The target is a multidrug transporter from Bacillota, possibly just one domain of it: MVGLSEKDWKLFRKNLPEWQEAYMGKLVEEYKEILNSDKLSSDKYWALEGRLKADKRNPGVVITDISRSNFYNHLVSLLRYKVITMDDLRDFSDDTKDIIKRLIG

The starting binder is a nanobody, numbered sequentially along its chain: QVQLVESGGGLVQPGGRLRLSCAASGFTNDYYLMQWYRQSPGTERELVAAILVALNKTDYGDSVKGRFTISRDNAKTTVYLEMNSLKPEDTATYYCSALHKLEQYWGRGTQVTVSS

Here is the predicted structure of the unmutated complex.
Amino acid sequence: MVGLSEKDWKLFRKNLPEWQEAYMGKLVEEYKEILNSDKLSSDKYWALEGRLKADKRNPGVVITDISRSNFYNHLVSLLRYKVITMDDLRDFSDDTKDIIKRLIG
Amino acid sequence: QVQLVESGGGLVQPGGRLRLSCAASGFTNDYYLMQWYRQSPGTERELVAAILVALNKTDYGDSVKGRFTISRDNAKTTVYLEMNSLKPEDTATYYCSALHKLEQYWGRGTQVTVSS
Repeated sequence: MVGLSEKDWKLFRKNLPEWQEAYMGKLVEEYKEILNSDKLSSDKYWALEGRLKADKRNPGVVITDISRSNFYNHLVSLLRYKVITMDDLRDFSDDTKDIIKRLIG
Repeated sequence: QVQLVESGGGLVQPGGRLRLSCAASGFTNDYYLMQWYRQSPGTERELVAAILVALNKTDYGDSVKGRFTISRDNAKTTVYLEMNSLKPEDTATYYCSALHKLEQYWGRGTQVTVSS
């Protein structure tokens, strides 16, 4: 991919599972709050089911096509869904950080 | 409202060439990643080529490297895909896509068929 160093690609592959694990930990705490509420058991069941279904669309839960070609697309998506922030990219090359900064506005 | 309009698809013989165009409008600046994807029935969508328009930096998928060239016009509003040495396996619907200000946009696609 344009401007992609092998070092940045390897860093992405290393960090992505850690970012997703942290994000899903946040989701699990939200699911616990659903289950701990004062609502009816059926309300809790269907609220949880709805959240799980919706969260499958989040790149913090799953990315189905991890490739060098889609590198920037995946980073922008992770930023769009607030799975990561620009600080999480601090160890990436200046070229990559500049490109991402321009692509997010 | 962002719009991406592809053109230039068609039927061509193996070894032939085609030029696809993607006209972009509605962007607020020239900082966007323009991409060509392709998809054949029963397959996943594949990234073919990309250009960071402001910087004129390009890249290609392994299957097309050396045969396809992505470029832009001087006004940075149209992106081209020059396809040379076409093979039957290049047959697909080709989609123009843009990544701009946190969003990804798609054209409707143009058909390329490589057949003797």

All structures and binding effects here, however plausible, are computed rather than measured.

Q: Does changing Y to F at position 32 and H to T at position 100 make this nanobody a better binder?

A: No, it is predicted to be far worse, so the starting design remains the parent, the best design so far. Both original residues only graze target L103. The mutant cannot be placed reliably on the target, which such faint contacts do not explain.

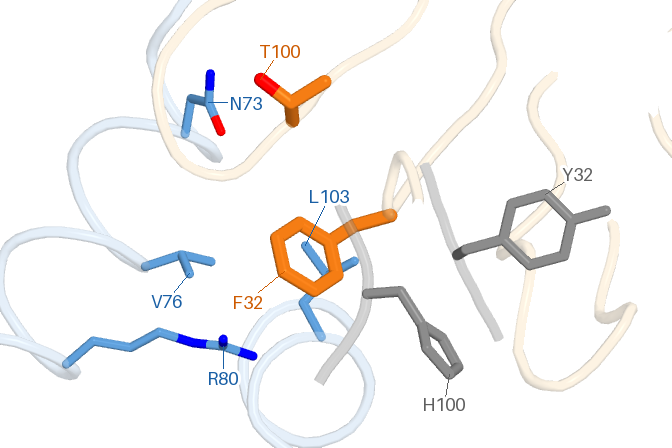
Y to F at position 32 and H to T at position 100 appear near target V76 and L103, with old side chains gray, new ones orange and target residues blue. Only one of the repeated predictions is pictured each time, with dashes for its possible hydrogen bonds; the text goes by what most predictions agree on, which may be fewer bonds.

Q: How does the mutant with K to V at position 101 compare with the parent in predicted affinity?

A: It falls far short and is dropped. Binder K101 makes a backbone-to-backbone hydrogen bond with target L103, while the mutant has no dependable pose. Valine has the same backbone atoms, so its branched side chain may instead distort the CDR3 loop.

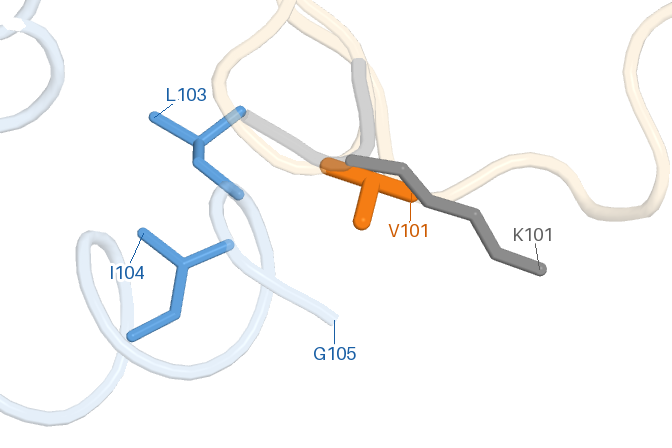
K to V at position 101 is overlaid on the parent's pose beside target L103, I104 and G105.

Q: Is the binder at least as good as the parent with A to L at position 50, K to G at 57, D to S at 59 and L to P at 102?

A: No, it is predicted to fall short, and the parent stays. Binder A50, K57 and D59 hold target M1 and V2, while the backbone of binder L102 hydrogen-bonds to target R80 and L103. The mutant's placement is uncertain. Proline lacks a backbone NH and could disrupt that bonding, but no single change can be blamed.

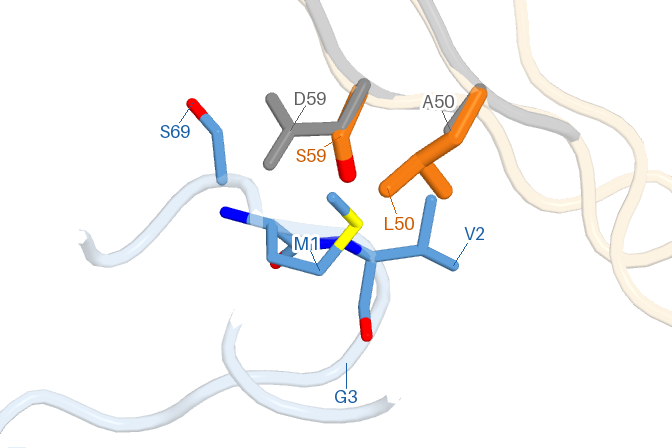
D to S at position 59 and A to L at 50 are overlaid on the parent's pose near target M1, V2 and S69.

Q: True or false: changing A to F at position 50, K to V at 57, T to V at 58 and E to Q at 103 weakens predicted binding.

A: True, and the changes are discarded. In the parent, binder A50 rests against target M1 and binder K57 against target V2, while the other two hardly reach the target. No clear pose emerges for the mutant. Both larger residues tried at position 50 might crowd target M1, though neither is tested alone.

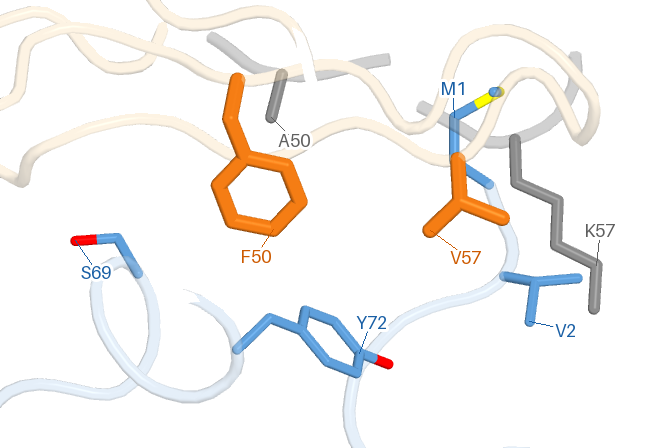
K to V at position 57 and A to F at 50 are shown with target M1, V2, S69 and Y72.

Q: If we introduce K to R at position 57 and E to Q at 103, should we expect the binder to improve?

A: Yes, improvement is expected, and this mutant becomes the parent. Binder R57, in CDR2, keeps the contact with target V2 and adds a salt bridge to target D95. Binder position 103 only brushes target R80 before and after. Arginine's longer reach toward the acid is a likely explanation, although the changes come together.

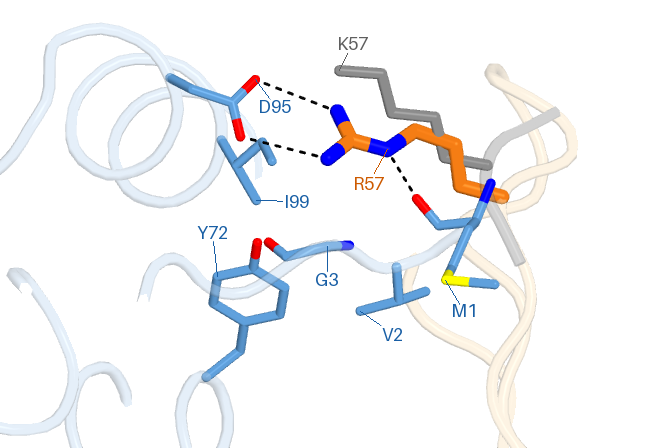
K to R at position 57 is shown with target V2, D95 and I99.

Q: Is the mutant with L to I at position 33, A to L at 50, L to W at 52 and T to V at 58 predicted to be the better binder?

A: No, it is predicted to be far worse, and the parent stays. Of these binder residues, only L52 is well seated, against target I99 and L103. Tryptophan may be too bulky there, but the mutant yields no trustworthy pose to check.

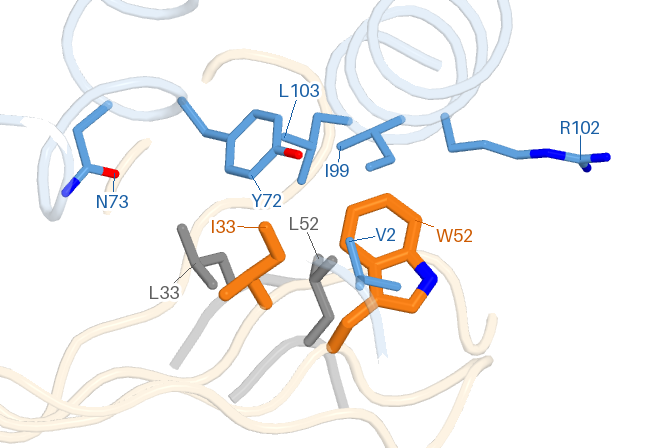
L to W at position 52 and L to I at 33 are shown with target Y72, I99 and L103.

Q: Does changing L to K at position 33, I to F at 51, D to E at 59 and L to I at 102 make a better binder?

A: No, the prediction is much worse, and nothing is kept. Binder L102 lies against target L79, R80 and I104, while the other three make little or no contact. The mutant's pose is unresolved. One possible cost is the charge at binder position 33, close to hydrophobic target L103.

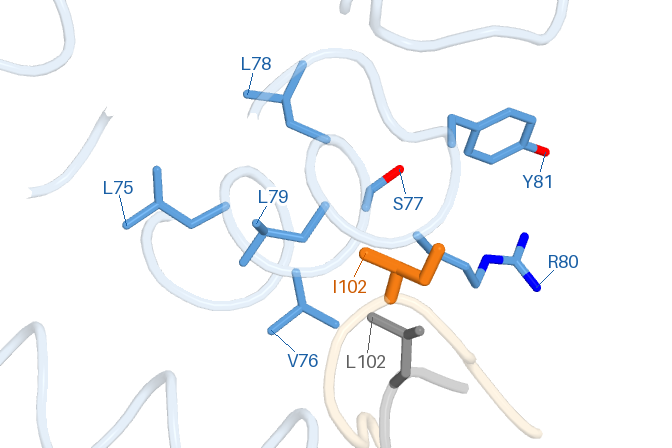
L to I at position 102 is overlaid on the parent's pose beside target V76, L79 and R80.

Q: How does predicted affinity compare with the parent's after L to I at both positions 55 and 102?

A: It matches closely, and the parent stays. Binder I102 keeps the backbone bonds and trades target L79 for V76, suggesting that this patch accepts either isomer. Binder I55 loses a faint contact with target R102, while binder D59 gains a hydrogen bond to the backbone of target V2.

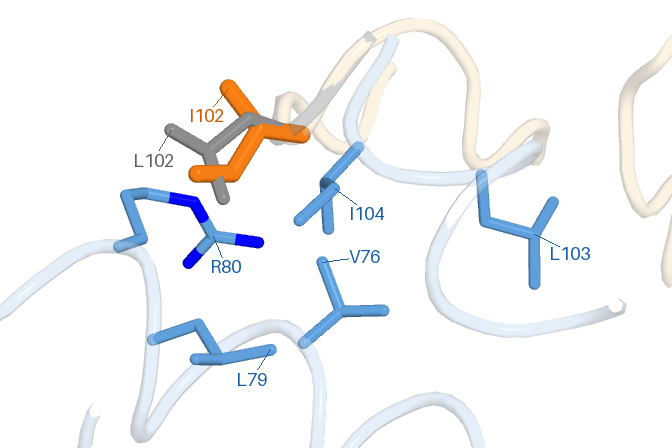
L to I at position 102 is shown with target V76, R80, L103 and I104.

Q: We need a binder at least as good as the parent. Does Y to I at position 32 clear that bar?

A: Yes, it is predicted to roughly match the parent, though it does not replace it. Either side chain merely skims target L103, so the ring seems dispensable.

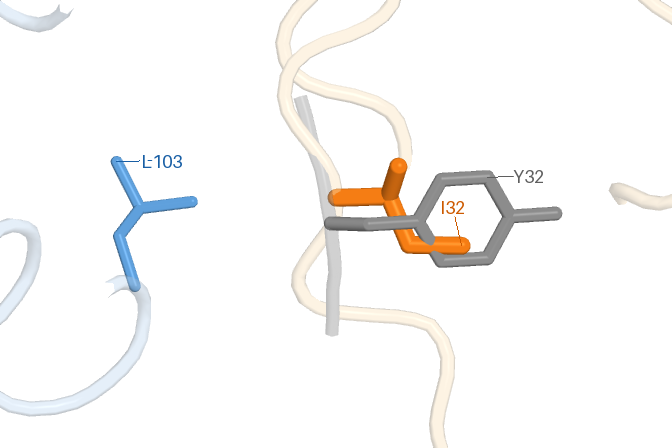
Y to I at position 32 is shown with target L103.

Q: True or false: L to M at position 55 makes a weaker binder.

A: False; predicted binding barely shifts, and leucine stays. Binder L55 grazes target R102, whereas M55 leans on target I99. Exchanging similar hydrophobic side chains appears to move the contact without adding much.

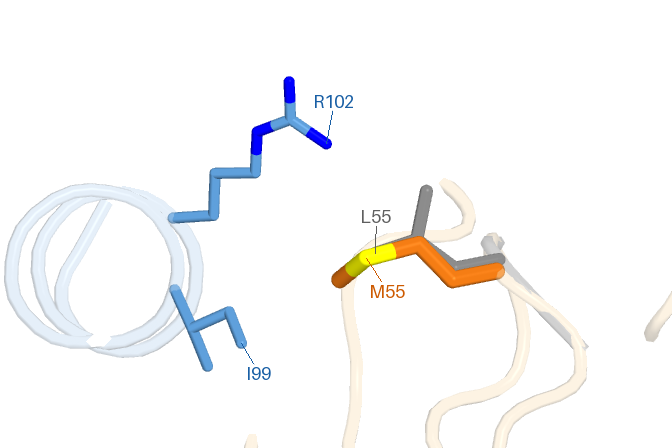
L to M at position 55 is shown with target I99 and R102.

Q: If we introduce L to K at position 99 and Q to E at 103, should we expect improvement?

A: No, expect a steep decline, so the parent stays. Like the leucine, binder K99 sits against target N73 and V76, and it adds hydrogen bonds to target N73 and S77. Binder E103 gains a salt bridge to target R80. However, binder Q35 and Y37 lose their hydrogen bonds to target N73 and N70. Those losses, with a charge beside a valine, may outweigh the gains.

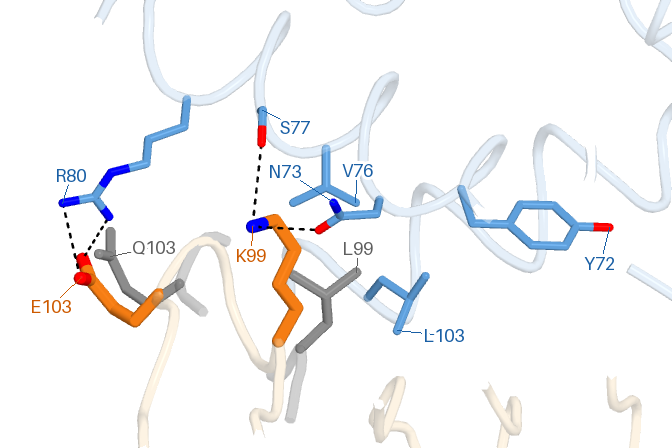
L to K at position 99 and Q to E at 103 are shown with target N73, V76, S77 and R80.

Q: Is the mutant with Y to F at position 31 predicted to be the better binder?

A: Yes, and it becomes the parent. Binder Y31, in CDR1, rests on target R102 and L103, and F31 also reaches target I99. Removing the hydroxyl probably lets the ring settle against this largely nonpolar helix face.

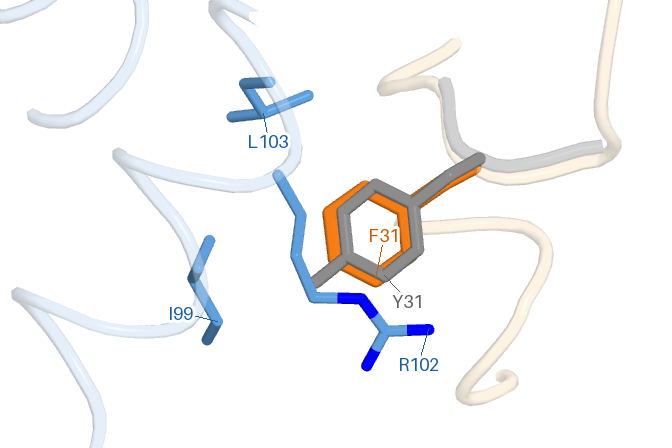
Y to F at position 31 is shown with target I99, R102 and L103.

Q: Does changing F to S at position 31, L to A at 52, R to N at 57 and L to I at 102 improve the binder?

A: No, predicted binding is far poorer, and the parent stays. The mutant cannot be positioned with confidence. Its shorter side chains plausibly give up the packing of binder F31 and L52 around target I99, along with the salt bridge to target D95. Isoleucine at binder position 102, tolerated earlier, is a less likely cause.

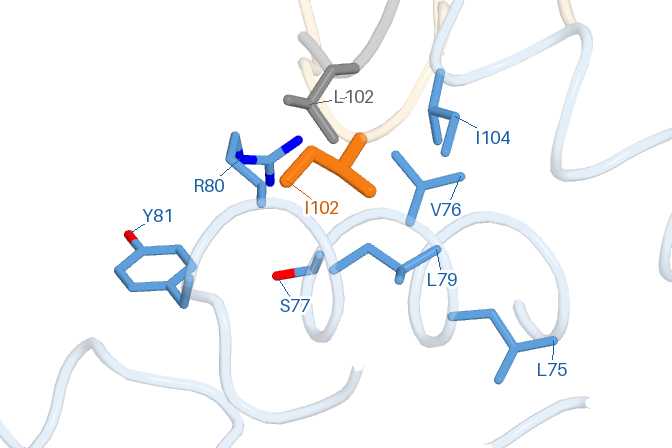
L to I at position 102 is overlaid on the parent's pose near target L79, R80 and I104.

Q: How does F to L at position 31 compare with the parent in predicted affinity?

A: It falls far below and is dropped. Binder L31 meets target I99, R102 and L103 just as the ring does, although binder R57 slips off target V2. These contacts do not readily explain so large a fall.

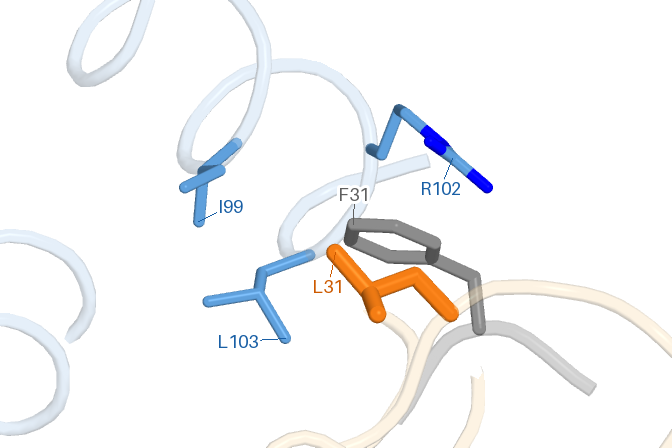
F to L at position 31 is shown with target I99, R102 and L103.

Q: Does L to S at position 55 leave the binder at least as good as the parent?

A: No, it is predicted to fall far short, and leucine stays. In this parent, binder L55 presses against target I99, whereas S55 makes no lasting contact. Since isoleucine and methionine are tolerated in an earlier parent, the position seems to need a sizeable nonpolar side chain.

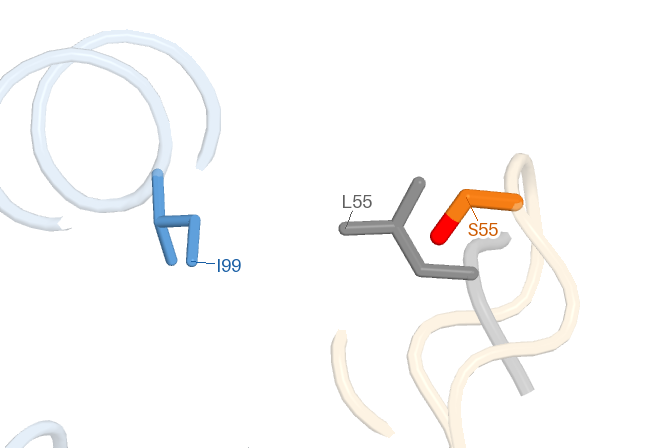
L to S at position 55 is shown with target I99.

Q: True or false: changing F to D at position 31, Y to I at 32, L to F at 52 and A to G at 54 makes a weaker binder.

A: False; it is predicted to bind more strongly and becomes the parent. Binder D31 gives up target I99 and L103 but forms a salt bridge with target R102. Binder F52 keeps target I99 and extends to Y72 and L103, perhaps taking over the lost ring's role. Binder L33 and L99 also close in on target L103, while binder L55 leaves target I99 and binder R57 leaves target V2. Binder positions 32 and 54 remain marginal. No change can be credited alone.

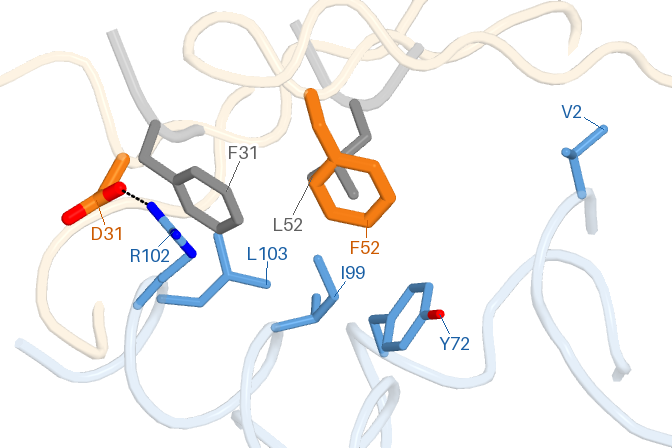
L to F at position 52 and F to D at 31 are shown with target Y72, I99, R102 and L103.

Q: If we introduce D to K at position 31, should we expect improvement?

A: No, expect a large decline, so aspartate stays. Binder D31 pairs with target R102, and the mutant has no convincing pose. Lysine presumably turns that attraction into repulsion between positive charges.

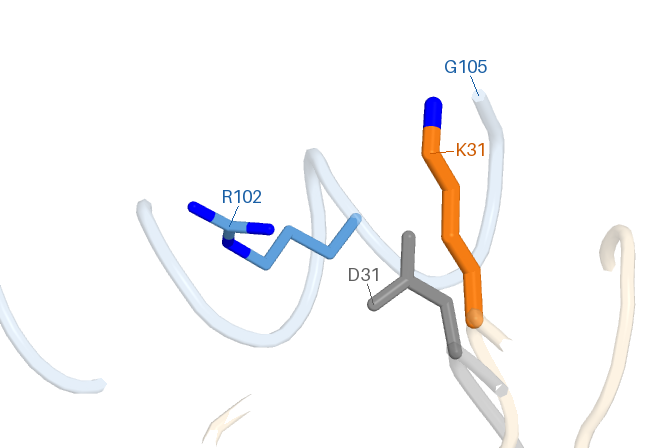
D to K at position 31 is shown with target R102 and G105.

The best design carries D31, I32, F52, G54, R57 and Q103, has a confidently modelled interface, and is predicted to bind far better than the start: QVQLVESGGGLVQPGGRLRLSCAASGFTNDDILMQWYRQSPGTERELVAAIFVGLNRTDYGDSVKGRFTISRDNAKTTVYLEMNSLKPEDTATYYCSALHKLQQYWGRGTQVTVSS

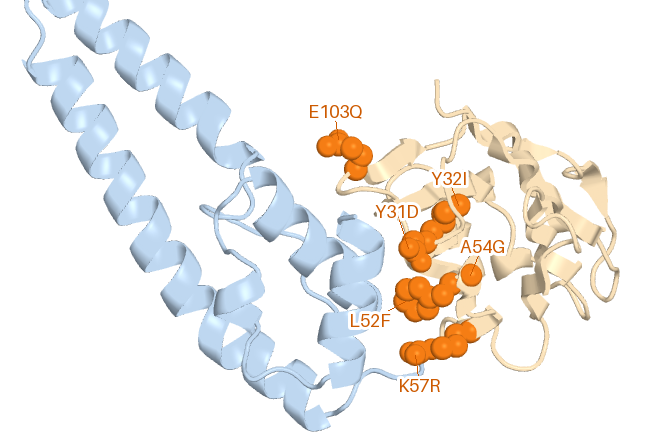
The whole final complex shows the target in pale blue and the binder in pale orange, with side chains that differ from the start as orange spheres.

The predictions favor a hydrophobic center flanked by complementary charges. Binder L33, F52 and L99 gather around target L103, binder L102 covers target L79, R80 and I104, and binder position 55 suits a sizeable nonpolar residue. Binder R57 pairs with target D95, and binder D31 with target R102. Phenylalanine also serves at binder position 31 when position 52 is leucine.

They also favor preserving the hydrogen bonds from binder Q35 and Y37 to target N73 and N70, from binder D59 to the backbone of target M1 and V2, and from the backbone of binder K101 and L102 to target L103. In the binder, the clearest things to avoid are lysine or leucine at 31, serine at 55 and valine at 101. Bulk at 50, lysine at 33 or 99, tryptophan or alanine at 52, short side chains at 57 and proline at 102 are also suspect, though each appears only alongside other changes.